The target was a DUF86 domain-containing protein from a Patescibacteria bacterium, or possibly one domain of it: MTKILKEKLEEKKDKLLEIYNGLKKLQKLSLKEIKDNKEHFWAVNYGLVVAIEAILDIGQYILSDKGIKAESYSKIIPLLVQEKVLPKKYAEKIKGMVNFRNTAVHAYLGLNENLVYKFLHNDIEDFKNFLKYIQKVKKSQCREW

The starting design was a three-helix minibinder of 63 residues: MTAKEKFEEAREKLLKYYKENPDPDSPEFNKLLRELFKAFLDWREEDPGGEVSEAAKIMQKFL

The site on the target was mostly helical. It combined nonpolar residues such as Ile19, Trp42, Tyr46, Val105 and Tyr108 with the acidic Glu39 and Glu53 and a polar stretch from Ser72 to Ser74. All structures and binding changes described here were computed, and none was measured in the lab. Each mutant was built on and compared with the baseline, the best design up to that point.

The first mutant combined F7R in helix 1, E51L in a loop and F62I in helix 3. The starting design had no reliable placement on the target, so the old contacts were unknown. Relative to the baseline, the mutations weakened the predicted interaction. The mutant could not be placed either, leaving no structural explanation.

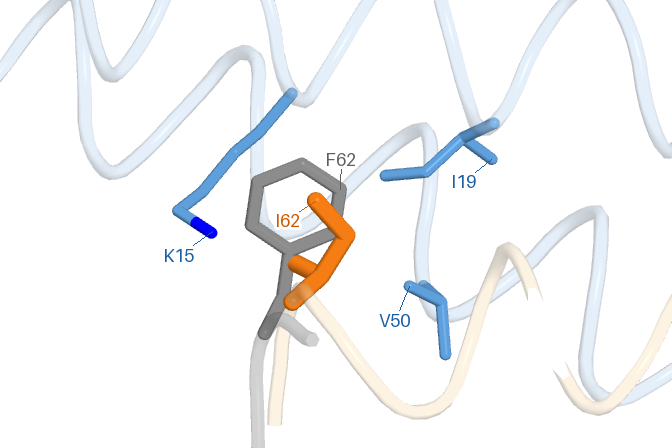
F62I near target Lys15, Ile19 and Val50, with the old binder overlaid on the new pose, the old side chain gray, the new one orange and target residues blue. Only one of the repeated predictions is pictured each time, with dashes for its possible hydrogen bonds; some don't hold up in repeat predictions, and the text doesn't count them.

F40L in helix 2 and F62W shrank one phenylalanine and enlarged another, again without known contacts. In silico, the pair left affinity about the same. The binding mode remained uncertain, and the starting design was retained.

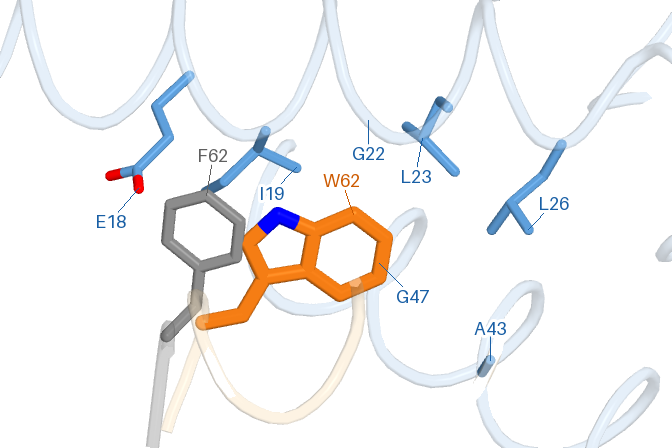
F62W among target Glu18, Ile19, Leu23 and Leu26.

L14F in helix 1 came with the loop mutations P22R and D25P, all at positions with no established partner. Carrying them, the binder was predicted to bind better, and it became the baseline. It now adopted a credible pose: Phe14 lay against target Val105, Arg22 grazed target Asn102, and Pro25 made no lasting contact. The larger ring may have added nonpolar packing while the relocated proline reshaped the loop.

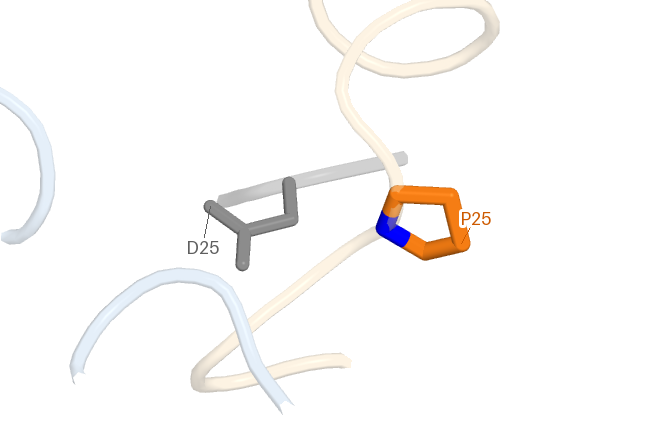
D25P, with the old binder overlaid on the new pose and no target residue close enough to draw.

D23I replaced a loop aspartate that had no steady partner, and S53R a serine hydrogen-bonded to target Glu39 through both backbone and side chain. The mutant was expected to associate far less readily than the baseline. Its pose became uncertain, perhaps because arginine could not reproduce the close fit of serine against Glu39.

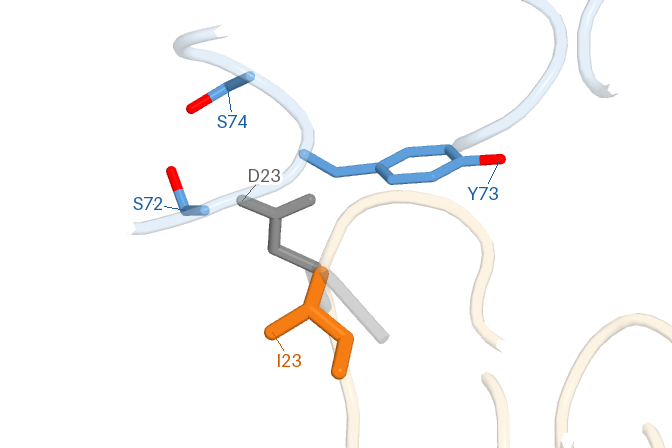
D23I overlaid on the earlier pose, beside target Ser72, Tyr73 and Ser74.

R44Q replaced an arginine salt-bridged to target Glu39, and A56R an alanine that brushed target Glu39 and Ala43. The modelled complex was about as tight as the baseline, which was kept. Gln44 scarcely reached Glu39, but Arg56 formed a salt bridge to it, so one charge pair may have stood in for the other.

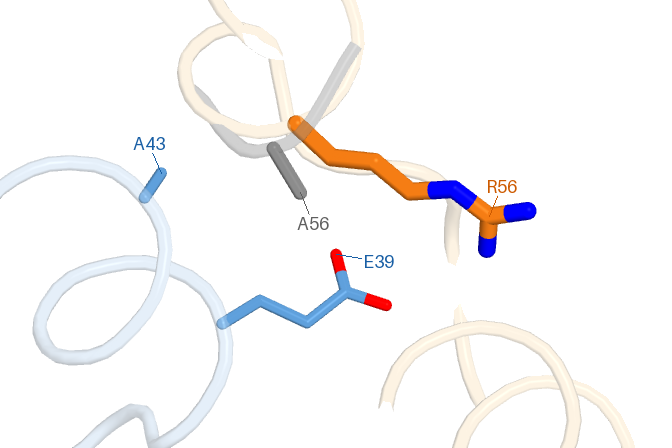
A56R beside target Glu39 and Ala43.

R34M and F40W altered helix 2, where Arg34 rested on target Tyr46 and Phe40 on target Lys38, Glu39 and Trp42. Together they made the computed interaction weaker. No dependable pose remained; the indole may have been too bulky, or the arginine may have been missed.

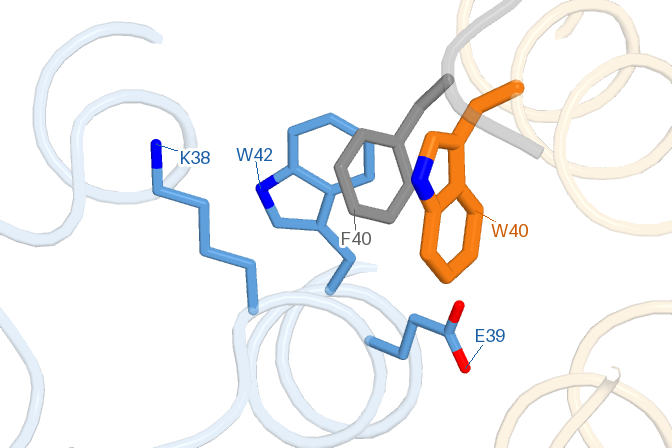
F40W beside target Lys38, Glu39 and Trp42.

S26M changed a loop serine in light contact with target Tyr73 and Arg101, while R34L changed the arginine on target Tyr46. The pair lowered predicted affinity, and the binder could not be placed with confidence. Both mutations traded polar side chains for hydrophobic ones, possibly a poor exchange at partly exposed positions.

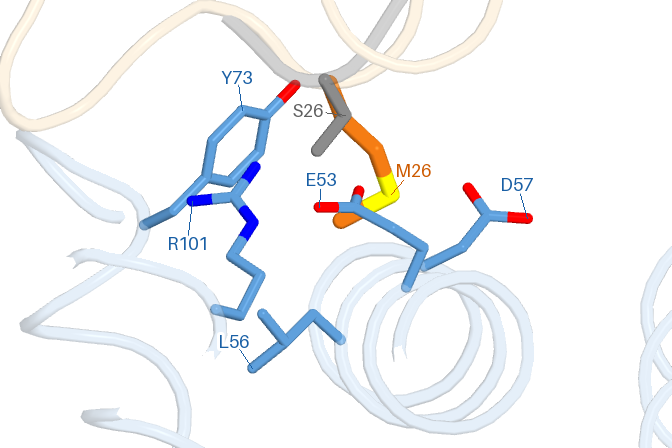
S26M near target Glu53, Asp57, Tyr73 and Arg101.

R34L was also paired with F40R, replacing the side chains that met target Tyr46 and the patch around target Trp42. With these, the binder was expected to bind worse than the baseline. The pose was again unresolved. Losing Arg34 was common to three unfavorable mutants, which suggested a role for it, although each carried another mutation.

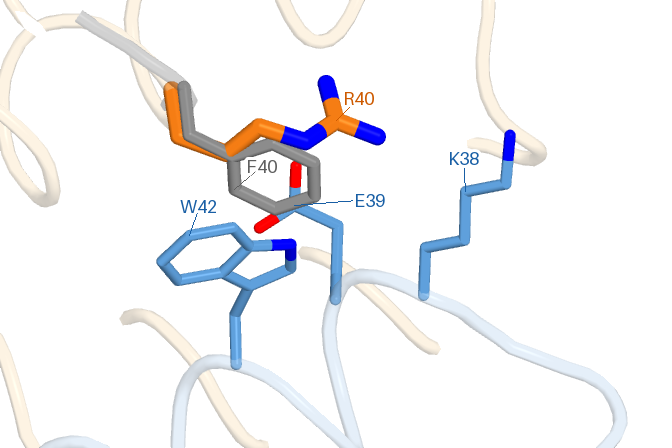
F40R beside target Lys38, Glu39 and Trp42.

F37Y added a hydroxyl to a ring lying against target Trp42, Ala43 and Tyr46, and R44Q removed the charge paired with target Glu39. This mutant was predicted to associate more readily and became the baseline. Tyr37 kept the same neighbors, and Gln44 still leaned on Glu39 without a salt bridge. That bridge seemed dispensable, but the contacts did not explain the gain.

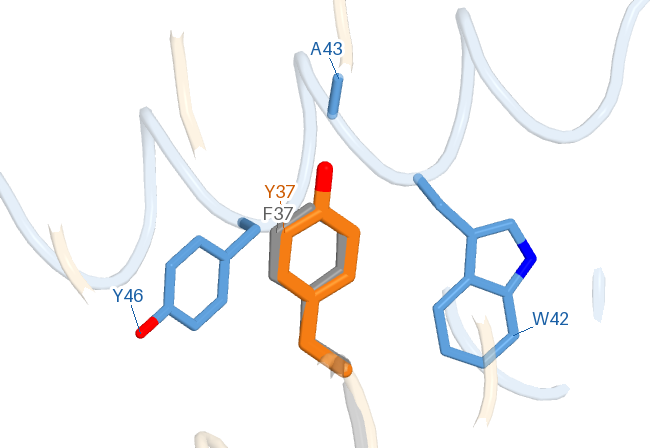
F37Y against target Trp42, Ala43 and Tyr46.

F40M replaced the ring on target Lys38, Glu39 and Trp42, and E54Q neutralized a helix 3 residue with no stable contact. The computed complex was far less tight than the baseline and had no trustworthy pose. A flexible methionine may have substituted poorly for a flat ring beside Trp42, though E54Q could have contributed.

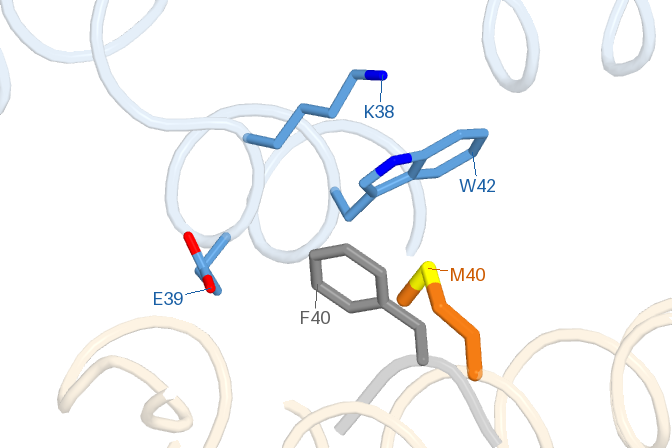
F40M beside target Lys38, Glu39 and Trp42.

L15P changed a helix 1 leucine touching target Val105. D23E lengthened an aspartate that by now hydrogen-bonded to target Ser72 and the backbone of target Tyr73 and Ser74. Relative to the baseline, the predicted interaction was much weaker. Pro15 met target Tyr108, Glu23 only skimmed target Asn102, and binder Tyr18 lost its hold on Asn102. Proline probably distorted the helix, and glutamate may have been too long for the aspartate's hydrogen bonds.

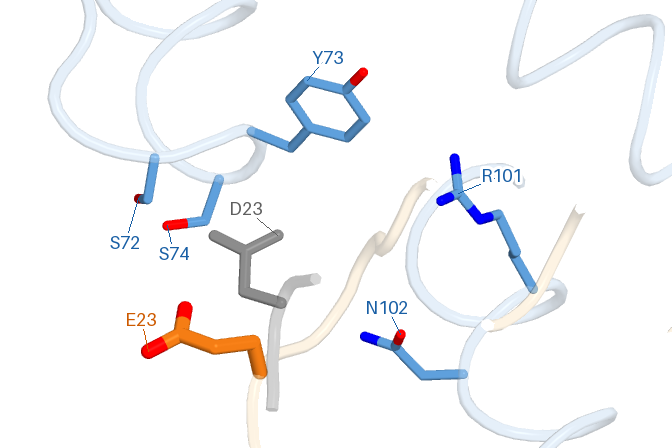
D23E near target Ser72, Tyr73, Ser74 and Asn102.

K19D in helix 1 and P48N at the end of helix 2 changed residues with no consistent target contact. In silico, they raised affinity, and both were carried forward. Asp19 still had no partner, whereas Asn48 hydrogen-bonded to target Glu39. An amide donating to that carboxylate was the likeliest source of the gain.

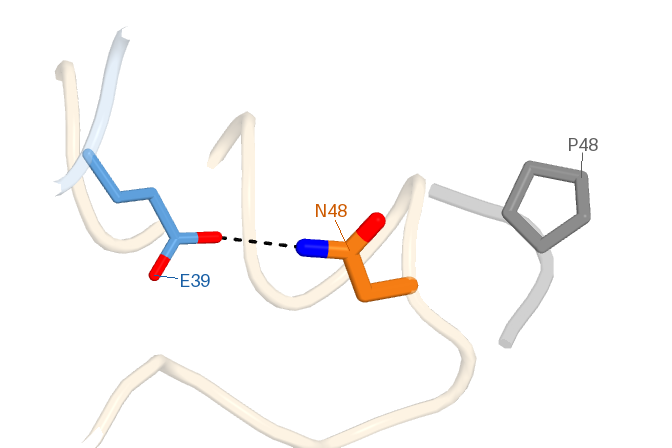
P48N beside target Glu39, with the old binder overlaid on the new pose.

Q44Y and S53R changed two residues on target Glu39, and F62I changed one that lay against target Glu18 and Ile19 and made a backbone hydrogen bond to target Tyr46. Carrying all three, the binder was predicted to bind far worse, and its placement became unreliable. Both mutants containing S53R had fared very poorly, consistent with crowding around Glu39.

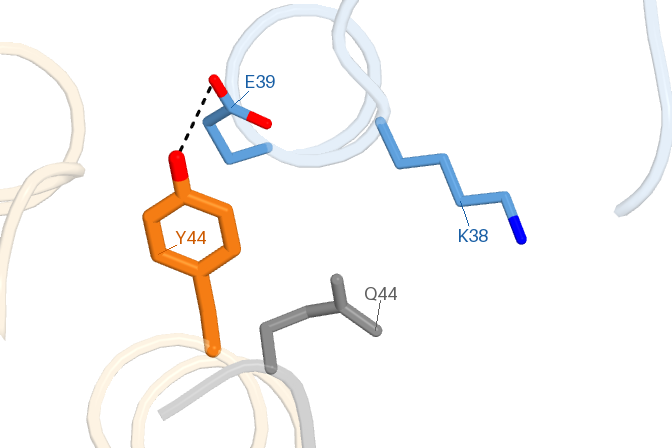
Q44Y beside target Lys38 and Glu39.

F29I removed a helix 2 ring from target Val49, Glu53 and Arg101, while F62W enlarged the ring on target Glu18 and Ile19. The modelled complex was less tight than the baseline. Trp62 spread across target Ile19, Gly22, Leu23, Tyr46 and Gly47, but Ile29 made no steady contact and binder Asp23 lost its bonds to target Ser74. Those losses may have outweighed the broader packing.

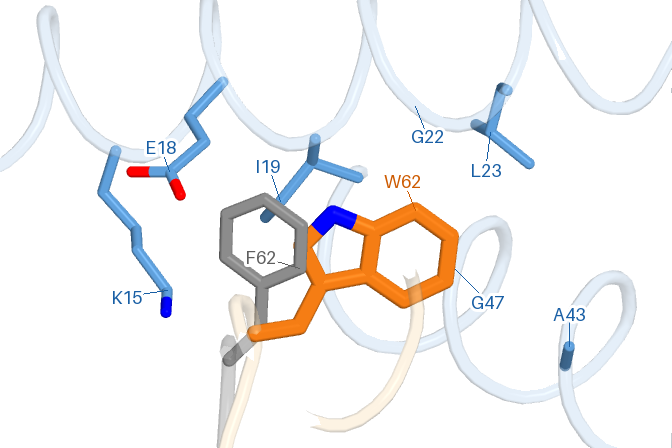
F62W among target Lys15, Ile19, Gly22, Leu23 and Gly47.

F7L replaced the ring touching target Trp42, and F62Y added a hydroxyl to the one on target Glu18 and Ile19. The mutant was expected to associate much less readily. Tyr62 kept the old contacts and added a hydrogen bond to the Glu18 backbone, while Leu7 hardly reached Trp42. Lost aromatic packing at position 7 was the more visible cause, though a cost of burying the hydroxyl could not be excluded.

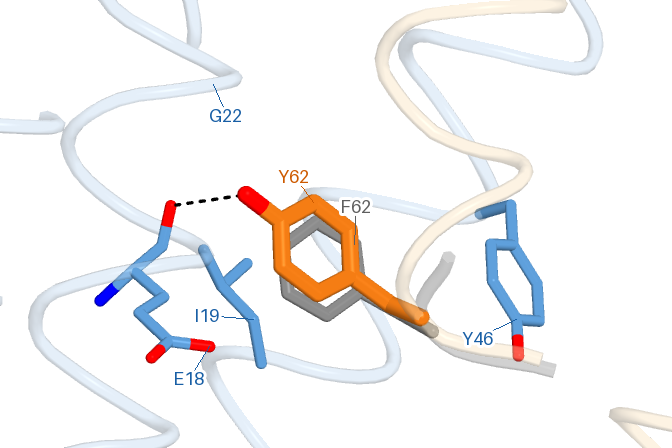
F62Y among target Glu18, Ile19, Gly22 and Tyr46.

N30D changed an asparagine resting on target Glu53, and N48P reverted the one bonded to target Glu39. These mutations made the predicted interaction weaker. Asp30 put a negative charge next to Glu53, Pro48 lost the hydrogen bond, and binder Ala55 left target His40. Repulsion and the missing donor probably both counted.

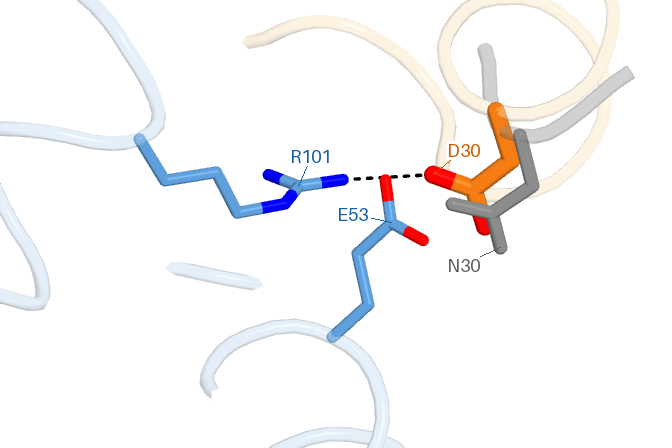
N30D near target Glu53 and Arg101.

P24V replaced a loop proline that grazed target Tyr73 and Arg101, and Q60M a helix 3 glutamine without a regular partner. Computed affinity rose, and the mutant became the baseline. Val24 only brushed Tyr73 and Met60 made no steady contact, but binder Phe14 reached target Tyr108 and the backbone of binder Arg22 bonded to target Arg101. The benefit may therefore have been indirect, through a small change in seating.

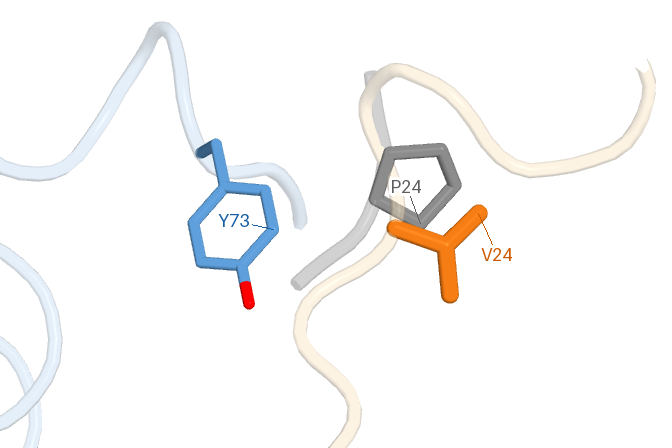
P24V beside target Tyr73.

R11Q, F14L and I58V shortened three side chains. Arg11 had bonded to the backbone of target Tyr108 and touched target Leu109, Phe14 had covered target Val105 and Tyr108, and Ile58 had met target Gly22 and Lys25. With these mutations, the binder was predicted to bind far worse. Gln11 and Leu14 kept only glancing contacts, while Val58 sat on target Gly22 and Leu26, pointing to a loosened helix 1 as the likely cause.

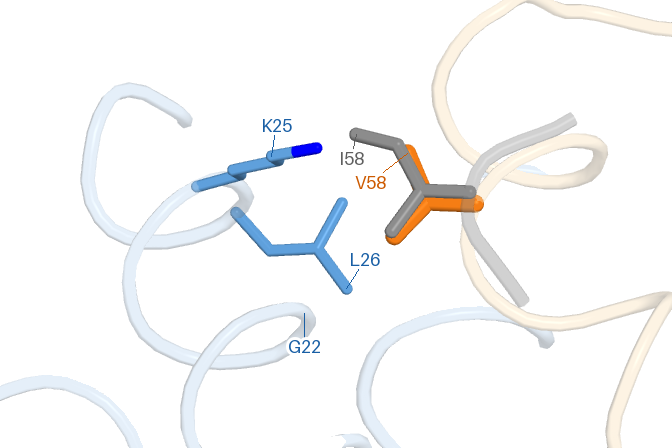
I58V among target Gly22, Lys25 and Leu26.

The best design carried L14F, K19D, P22R, P24V, D25P, F37Y, R44Q, P48N and Q60M. It had a confidently modelled interface and was predicted to bind far better than the start. Its sequence was: MTAKEKFEEAREKFLKYYDENRDVPSPEFNKLLRELYKAFLDWQEEDNGGEVSEAAKIMMKFL

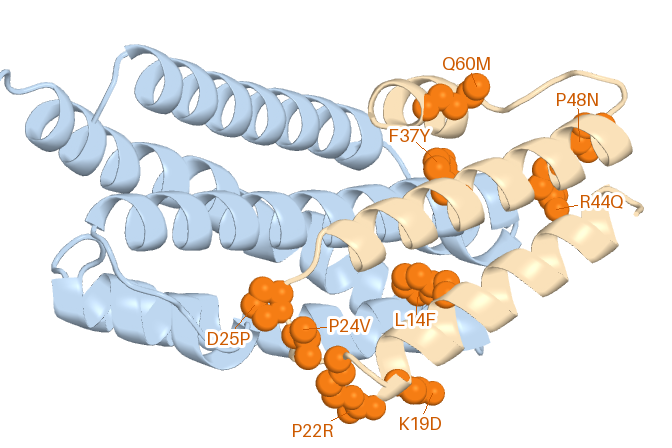
The final complex, with the target pale blue, the binder pale orange and side chains that differ from the start as orange spheres.

No mutation was tested alone, so preferences at single positions remained inferences. The predictions favored aromatic binder residues over the target's nonpolar surface: Phe7, Tyr37 and Phe40 around target Trp42, Phe14, Tyr18 and Phe29 around target Val105, and Phe62 on target Ile19. The binder's Leu33, Leu36, Ile58 and Met59 supplied aliphatic packing alongside them. Compact polar side chains suited the polar patches, with Gln44, Asn48 and Ser53 around target Glu39 and Asp23 on target Ser72 to Ser74, while the long Arg11 reached the backbone of target Tyr108.

The predictions went against mutants that removed the rings at binder positions 7, 14 or 29 or, once a pose was established, replaced Arg34, Phe40 or Phe62. They also argued for avoiding a bulky residue at 53, a longer or nonpolar one at 23, proline within helix 1, and a negative charge facing target Glu53.